The binder, a small helical protein, covers a largely helical surface of a bacterial ArsR family transcriptional regulator. Its first helix lies along the start of the target's chain, while its third reaches helices near the other end. All structures and effects described here come from a prediction model and may not reflect real binding.

Target: MENKSASKALSALGQETRLRVFRLLVQAGRGGKLAGDIAQELALPGATLSFHLKELGTAGLINAEQRGRTICYRADFQAMNALLAYLTENCCAGDDGCAGDMRC

Starting binder: MSRRERLKELMKPLKDLLKAFDDDYSEIIDELQKVLNDDDVDDETMIRIFRKAIRALRKFFSS

Computed backbone of the complex, before any changes:
Amino acid sequence: MENKSASKALSALGQETRLRVFRLLVQAGRGGKLAGDIAQELALPGATLSFHLKELGTAGLINAEQRGRTICYRADFQAMNALLAYLTENCCAGDDGCAGDMRC
Amino acid sequence: MSRRERLKELMKPLKDLLKAFDDDYSEIIDELQKVLNDDDVDDETMIRIFRKAIRALRKFFSS
């Protein structure tokens, strides 16, 4: 992962509504959530939600699957874990004390 | 790009992300802003502040 890609992902998460959407998808796990359920749970207009889901998708943080007339969204846990690993590596690079400690 | 430059490039989006959290991270946010404003902060202090921000982020990502 490159520093610019990590910065882009962090920037995509740095908006209150978009962060609430992403957190909800992380909490839903690998099953994800339908777009209508996300909108209802967060009390968001559909157009507002669609914009934020597009921004998260462009940043590589979520995936979409069409299920008939609805779309199921999921957090991309591999992308999320890659981002966290990259950030941890940057604060631990050249530090012998970081071996075996996942927290920086 | 040096580690110092990489960390500084990540500090602004991290600061903005922490501001979007519901929890109060104002102390870490202020520390990040000081590093962004001051080119003379030493690497050890910068790394320590960055670690605080990453710890908060990992808490957000915990299921």
């Amino acid at each position: 992962m490159e520093n610019k890609s990590a910065s882009k992902a962090l920037s995509a998460l740095g908006q209150e509504t978009r962060l609430r959407v992403f957190r909800l998808l992380v909490q839903a796990g690998r099953g994800g959530k339908l777009a209508g359920d996300i909108a209802q749970e967060l009390a968001l207009p559909g157009a507002t939600l669609s914009f934020h889901l597009k921004e998260l998708g462009t940043a590589g943080l979520i995936n979409a699957e069409q299920r008939g007339r609805t779309i199921c969204y999921r957090a991309d846990f591999q992308a999320m874990n890659a981002l966290l690993a990259y950030l941890t590596e940057n604060c631990c690079a050249g530090d012998d004390g970081c071996a075996g400690d996942m927290r920086c | 790009m040096s580690r110092r430059e990489r960390l500084k490039e990540l500090m602004k989006p991290l600061k903005d992300l922490l501001k979007a959290f519901d929890d109060d991270y104002s102390e870490i946010i202020d520390e990040l802003q000081k590093v962004l404003n001051d080119d003379d902060v030493d690497d050890e202090t910068m790394i320590r502040i960055f670690r605080k921000a990453i710890r908060a982020l990992r808490k957000f990502f915990s299921s």

Each mutant is made from the incumbent, the best design so far, and compared with it. All mutations are in the binder.

## Mutant 1

With aspartate 22 to isoleucine and arginine 55 to alanine, how does the binder fare against the incumbent?

Prediction: Much worse. Ile22 removes a loop charge close to the target's similarly charged Glu16, but finds no steady contact. In the third helix, Arg55 hydrogen-bonds to the backbone of target Cys104, which the short alanine only grazes. Losing that bond may matter, though the two mutations cannot be separated.

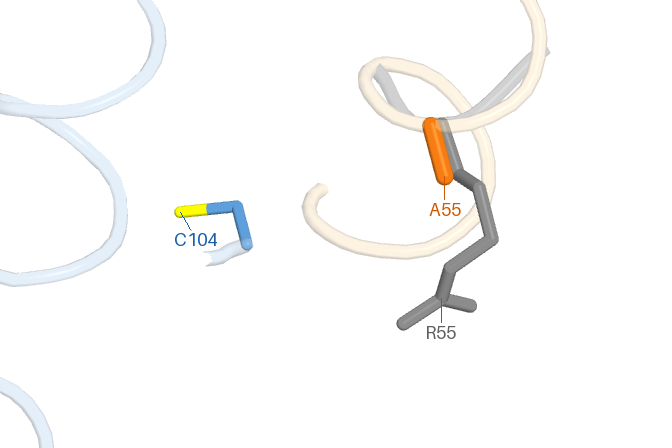
Arginine 55 to alanine beside target Cys104, with the old side chain gray, the new one orange and target residues blue. The close-ups each come from a single predicted structure, whose polar contacts are dashed; some don't hold up in repeat predictions, and the text doesn't count them.

## Mutant 2

How does binding shift, if at all, with aspartate 16 to arginine and phenylalanine 60 to aspartate?

Prediction: It shifts sharply downward, and the model cannot place the binder with confidence. Asp16, in the first helix, only brushes target Gly14, whereas Phe60, in the third, rests against target Leu19 and Arg23. Replacing that ring with a charge beside a leucine is the likelier cause, although Arg16 may contribute.

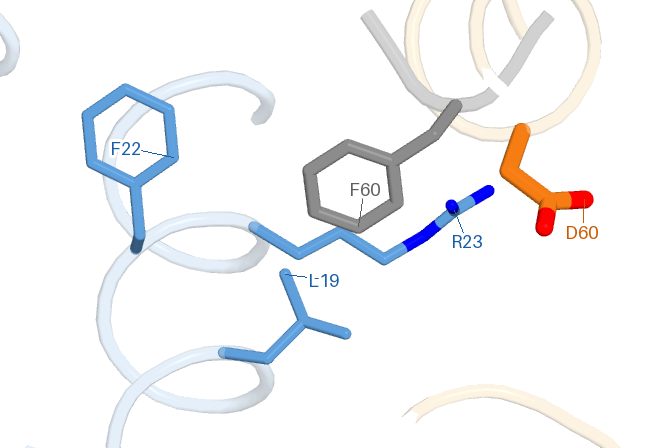
Phenylalanine 60 to aspartate, laid onto the incumbent's pose, with target Leu19, Phe22 and Arg23.

## Mutant 3

What impact does phenylalanine 61 to arginine have on binding strength?

Prediction: It decreases greatly, leaving no reliable pose. Near the end of the third helix, Phe61 sits against target Phe22, Met80 and Leu84. These oily side chains offer nothing to balance a charge, which probably explains the loss.

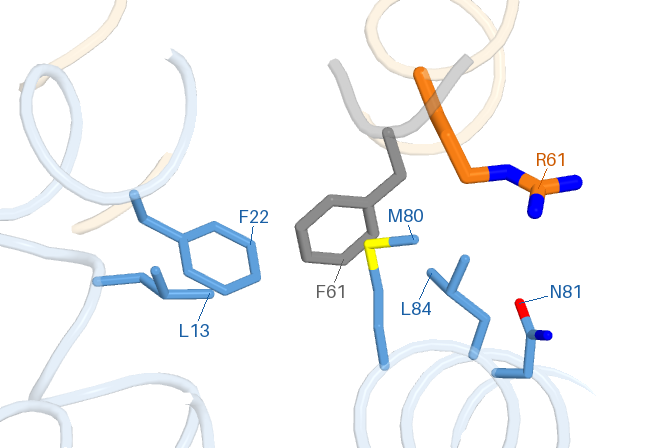
Phenylalanine 61 to arginine, with target Phe22, Met80 and Leu84.

## Mutant 4

Does serine 62 to histidine cost any binding?

Prediction: No, it gains binding. Ser62, at the tip of the third helix, has no lasting contact, and the larger histidine just reaches target Leu84. So light a touch hardly explains the gain. This mutant becomes the incumbent.

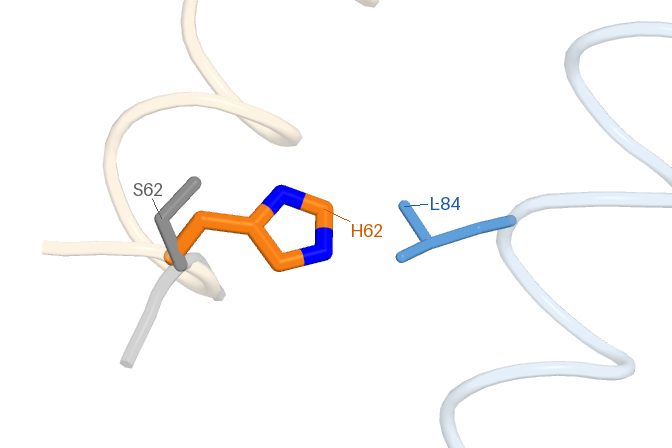
Serine 62 to histidine, with target Leu84.

## Mutant 5

Does proline 13 to leucine strengthen or weaken binding?

Prediction: It weakens it greatly, and the binder's placement becomes uncertain. Pro13 nestles against target Ser7 and Leu10 from the first helix. Leucine is also nonpolar, so the loss suggests that proline's compact ring, or its effect on helix shape, matters here.

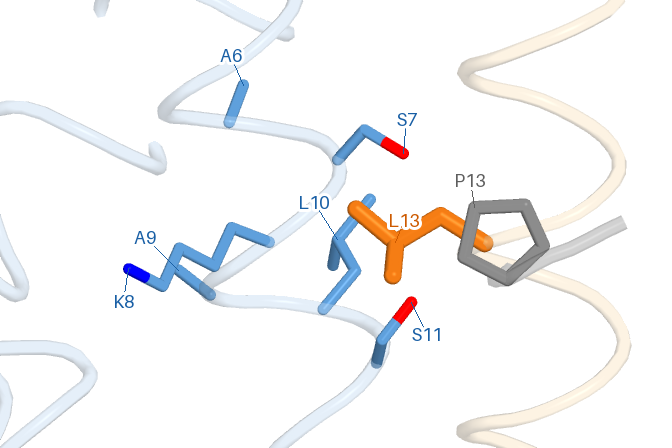
Proline 13 to leucine, laid onto the incumbent's pose, with target Ser7, Leu10 and Ser11.

## Mutant 6

Does binding shift with phenylalanine 21 to methionine, isoleucine 28 to leucine and serine 63 to glutamine?

Prediction: It shifts upward. Yet Met21, in a loop, has a lighter hold on target Leu19 than the phenylalanine, and position 28, in the second helix, stays off the interface. At the chain's end, Gln63 trades serine's hydrogen bond to target Arg23 for faint contact with Arg23 and Gln27. These contacts do not account for the gain. All three mutations pass into the new incumbent.

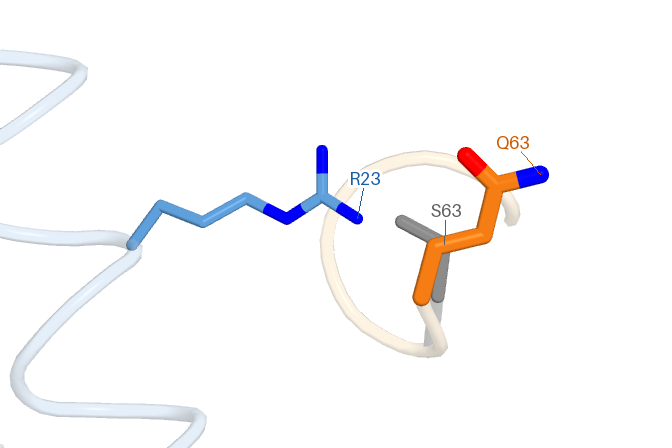
Serine 63 to glutamine, with target Arg23.

## Mutant 7

How do arginine 55 to methionine, leucine 57 to asparagine and phenylalanine 61 to leucine affect binding strength?

Prediction: It falls steeply, and no dependable pose emerges. In the incumbent, Arg55 skims target Arg103 and Cys104, Leu57 leans on target Leu84, and Phe61 meets target Leu13, Phe22, Met80 and Leu84. A polar asparagine is a plausible misfit against leucine, but no mutation is tested alone.

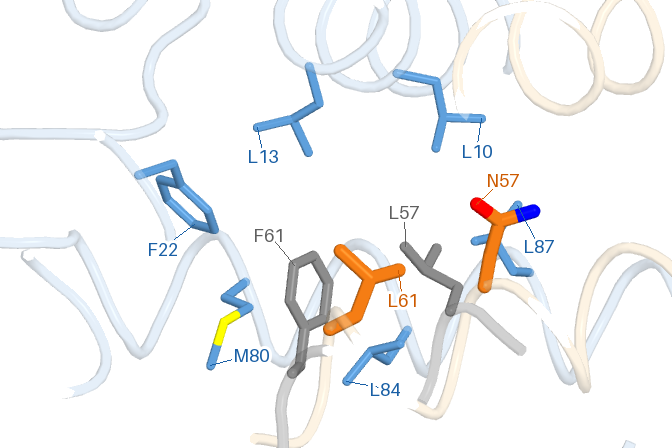
Phenylalanine 61 to leucine and leucine 57 to asparagine, with target Leu13, Phe22, Met80 and Leu84.

## Mutant 8

Is any binding lost with methionine 1 to threonine?

Prediction: No, binding holds about level. Met1 only grazes target Asn3, and threonine makes no steady contact, so this end of the chain seems to contribute little. The incumbent stays.

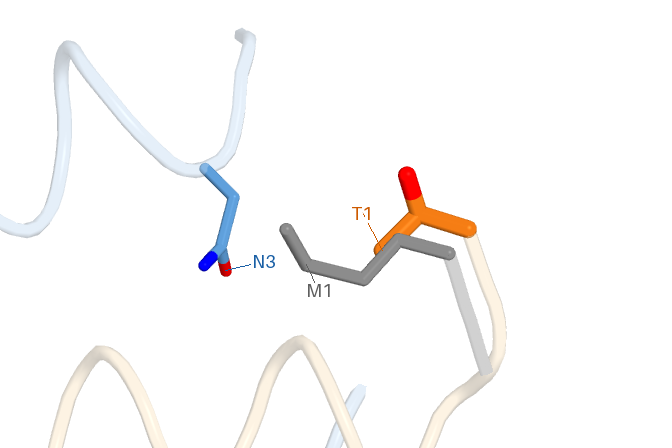
Methionine 1 to threonine, with target Asn3.

## Mutant 9

Do isoleucine 49 to valine and phenylalanine 60 to tyrosine improve binding or weaken it?

Prediction: Neither; it is about the same. Position 49, in the third helix, has no regular target contact either way. Tyr60 keeps the ring against target Leu19 and Arg23 and adds a backbone hydrogen bond with Arg23. Meanwhile, the binder's Phe61 moves toward those same residues and away from target Met80 and Leu84, perhaps offsetting any benefit. Neither mutation is kept.

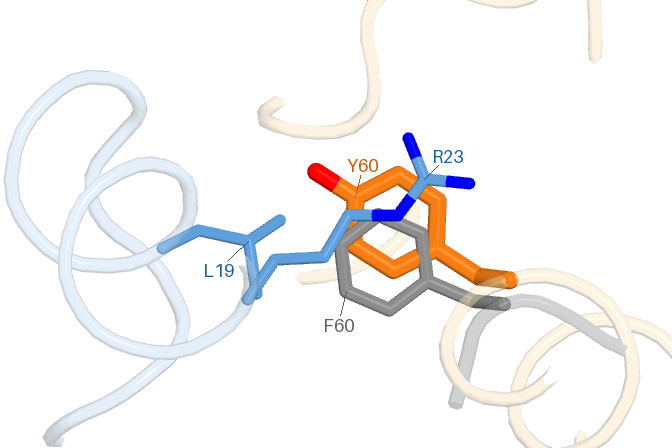
Phenylalanine 60 to tyrosine, with target Leu19 and Arg23.

## Mutant 10

Which way, if any, does binding move with leucine 17 to valine and phenylalanine 61 to leucine?

Prediction: It moves upward. In the first helix, Val17 retains contact with target Leu13 and Leu19 and adds Leu10. Leu61 gives up target Leu13 but keeps Phe22, Met80 and Leu84. The binder's Asp16 and Ile47 also settle against target Gly14 and Cys91, respectively. The two smaller hydrophobic residues may let the helices seat better, and both enter the new incumbent. Leu61 alone therefore seems an unlikely explanation for mutant 7.

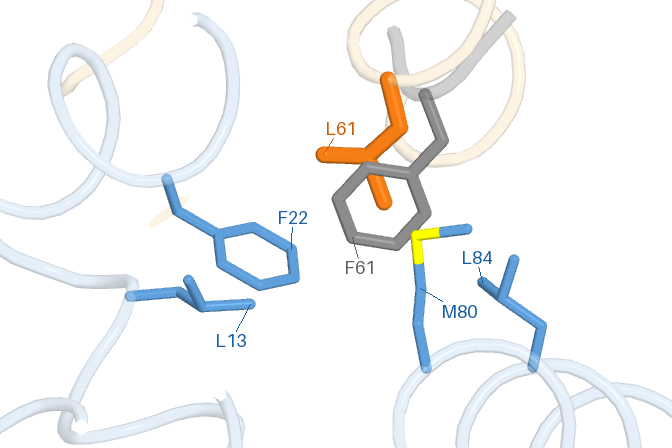
Phenylalanine 61 to leucine, with target Leu13, Phe22, Met80 and Leu84.

## Mutant 11

What do aspartate 16 to glycine and isoleucine 54 to valine do to binding strength?

Prediction: It is essentially unaffected. Gly16 loosens the contact with target Gly14. Val54, in the third helix, loses target Cys104 but still meets Leu87, suggesting that the lost contacts are peripheral. The incumbent is unchanged.

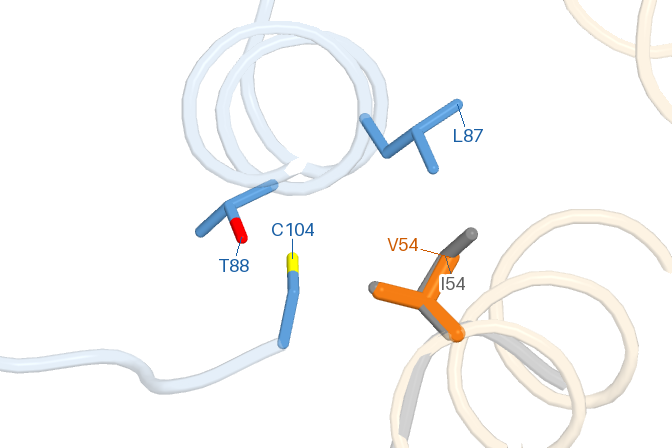
Isoleucine 54 to valine, with target Leu87, Thr88 and Cys104.

## Mutant 12

Is there a binding cost to leucine 10 to histidine, leucine 61 to arginine and glutamine 63 to aspartate?

Prediction: Yes, a large one, and the pose becomes unreliable. The binder's Leu10 lies among target Asn3, Ala6, Ser7, Leu10 and Leu87, a setting that may disfavor a polar ring. Gln63 hydrogen-bonds to target Arg23 in this incumbent. Arg61 again aims a charge at the hydrophobic patch, which could suffice given mutant 3, so the other two mutations cannot be judged.

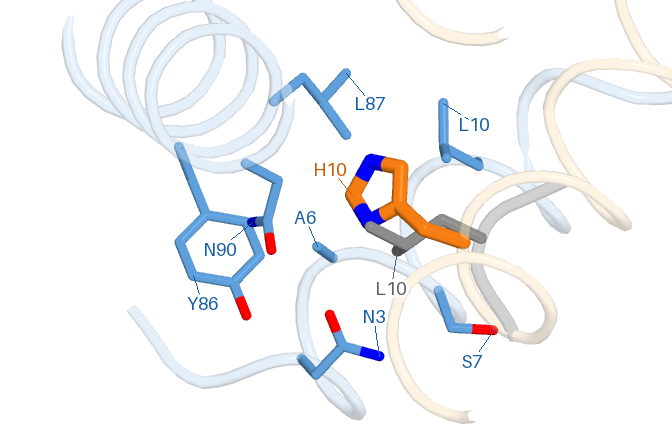
Leucine 10 to histidine, laid onto the incumbent's pose, with target Asn3, Ala6, Ser7, Leu10 and Leu87.

## Mutant 13

With glutamate 9 to lysine, arginine 55 to glutamine and leucine 61 to alanine, is binding stronger or weaker?

Prediction: Weaker. Lys9, in the first helix, loses glutamate's hydrogen bond to target Asn3, and Gln55 has only a slight hold on target Cys104. Ala61 keeps target Met80 but falls short of Phe22 and Leu84. Any of these losses could contribute, and new contacts from the binder's Met21, Leu57 and Phe60 apparently do not compensate.

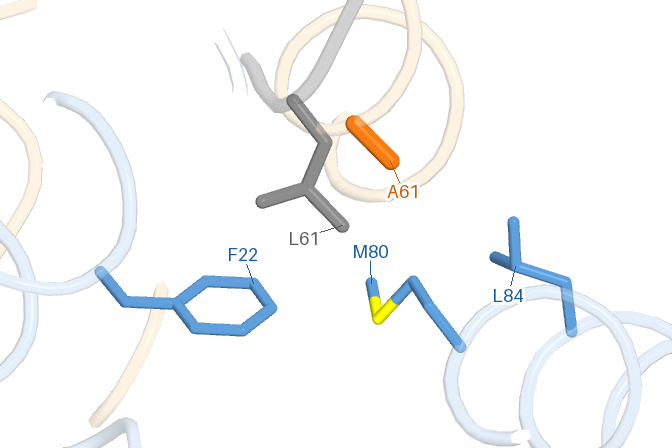
Leucine 61 to alanine, with target Phe22, Met80 and Leu84.

## Mutant 14

Does phenylalanine 60 to tyrosine shift binding on its own?

Prediction: It does not shift appreciably. The ring again covers target Leu19 and Arg23, with an added backbone hydrogen bond to Arg23, while the binder's Leu61 loses target Leu84. Either aromatic residue seems to serve, and the incumbent keeps phenylalanine.

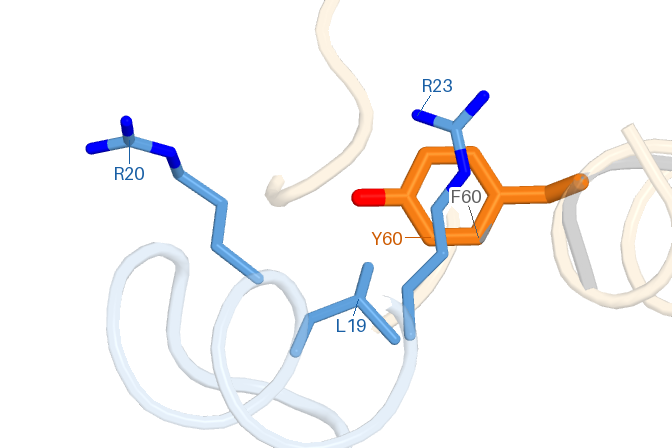
Phenylalanine 60 to tyrosine, with target Leu19, Arg20 and Arg23.

## Mutant 15

What is the impact of aspartate 22 to proline together with phenylalanine 60 to tyrosine?

Prediction: Binding strength is about the same, so the incumbent stands. Tyr60 makes its familiar contacts. Pro22 gives up both a salt bridge to target Arg23 and an unfavorable closeness to target Glu16, effects that may cancel. Aspartate thus appears dispensable, which points tentatively to Ala55 in mutant 1, although isoleucine and proline need not behave alike.

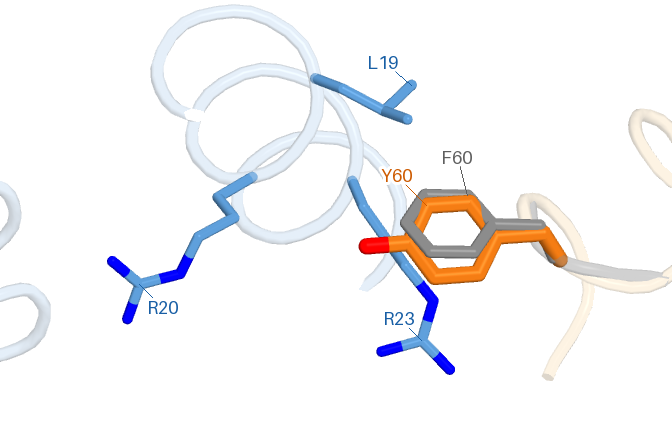
Phenylalanine 60 to tyrosine in this double mutant, with target Leu19, Arg20 and Arg23.

## Mutant 16

Does proline 13 to tyrosine cost anything in binding?

Prediction: Yes, binding drops. Tyrosine keeps proline's contacts with target Leu10 and Ser11 and adds Ser7. Nearby, however, the binder's Leu10 leaves target Ala6 and Ser7, and its Arg6 loses a backbone hydrogen bond with target Asn3, though other contacts form. Replacing proline may disturb how the first helix sits. Bulk alone is an unlikely explanation, since the smaller leucine fares worse in mutant 5.

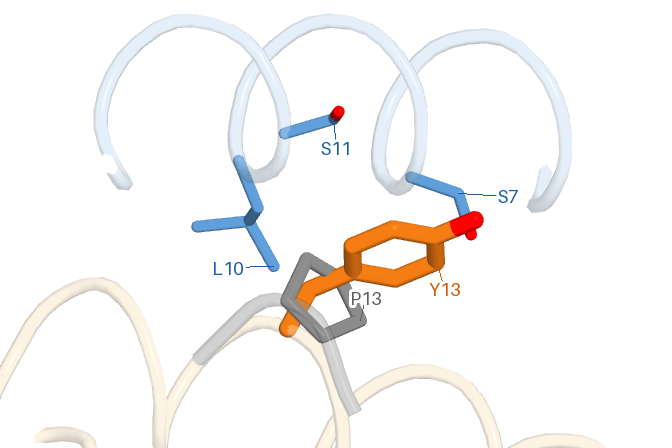
Proline 13 to tyrosine, with target Ser7, Leu10 and Ser11.

## What the predictions favor

The best design overall is mutant 10, predicted with a confident interface to bind far better than the starting binder. It carries Val17, Met21, Leu28, Leu61, His62 and Gln63.

Final binder: MSRRERLKELMKPLKDVLKAMDDDYSELIDELQKVLNDDDVDDETMIRIFRKAIRALRKFLHQ

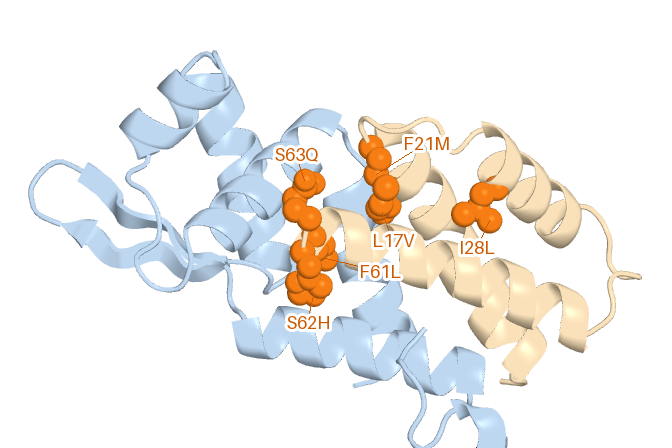
The final complex, with the target pale blue, the binder pale orange and side chains that differ from the start as orange spheres.

The predictions favor nonpolar packing from the binder's first and third helices. In the first, Pro13 is preferred to both replacements tried, with Leu10 and Val17 flanking it against the target's early leucines. In the third, position 61 needs a sizeable hydrophobic side chain, such as leucine or phenylalanine, against target Phe22, Met80 and Leu84. Position 60 accepts either phenylalanine or tyrosine over target Leu19 and Arg23, while Leu57 and Ile54 cover target Leu84 and Leu87.

At the edge, Arg55 by target Cys104 looks worth keeping: every mutant replacing it is predicted to bind worse, though always alongside other changes. Binder positions 1, 16, 22 and 49 appear more forgiving. Avoid arginine at 61 and leucine or tyrosine at 13. On less direct evidence, also avoid alanine at 61 and polar or charged side chains at 10, 57 and 60.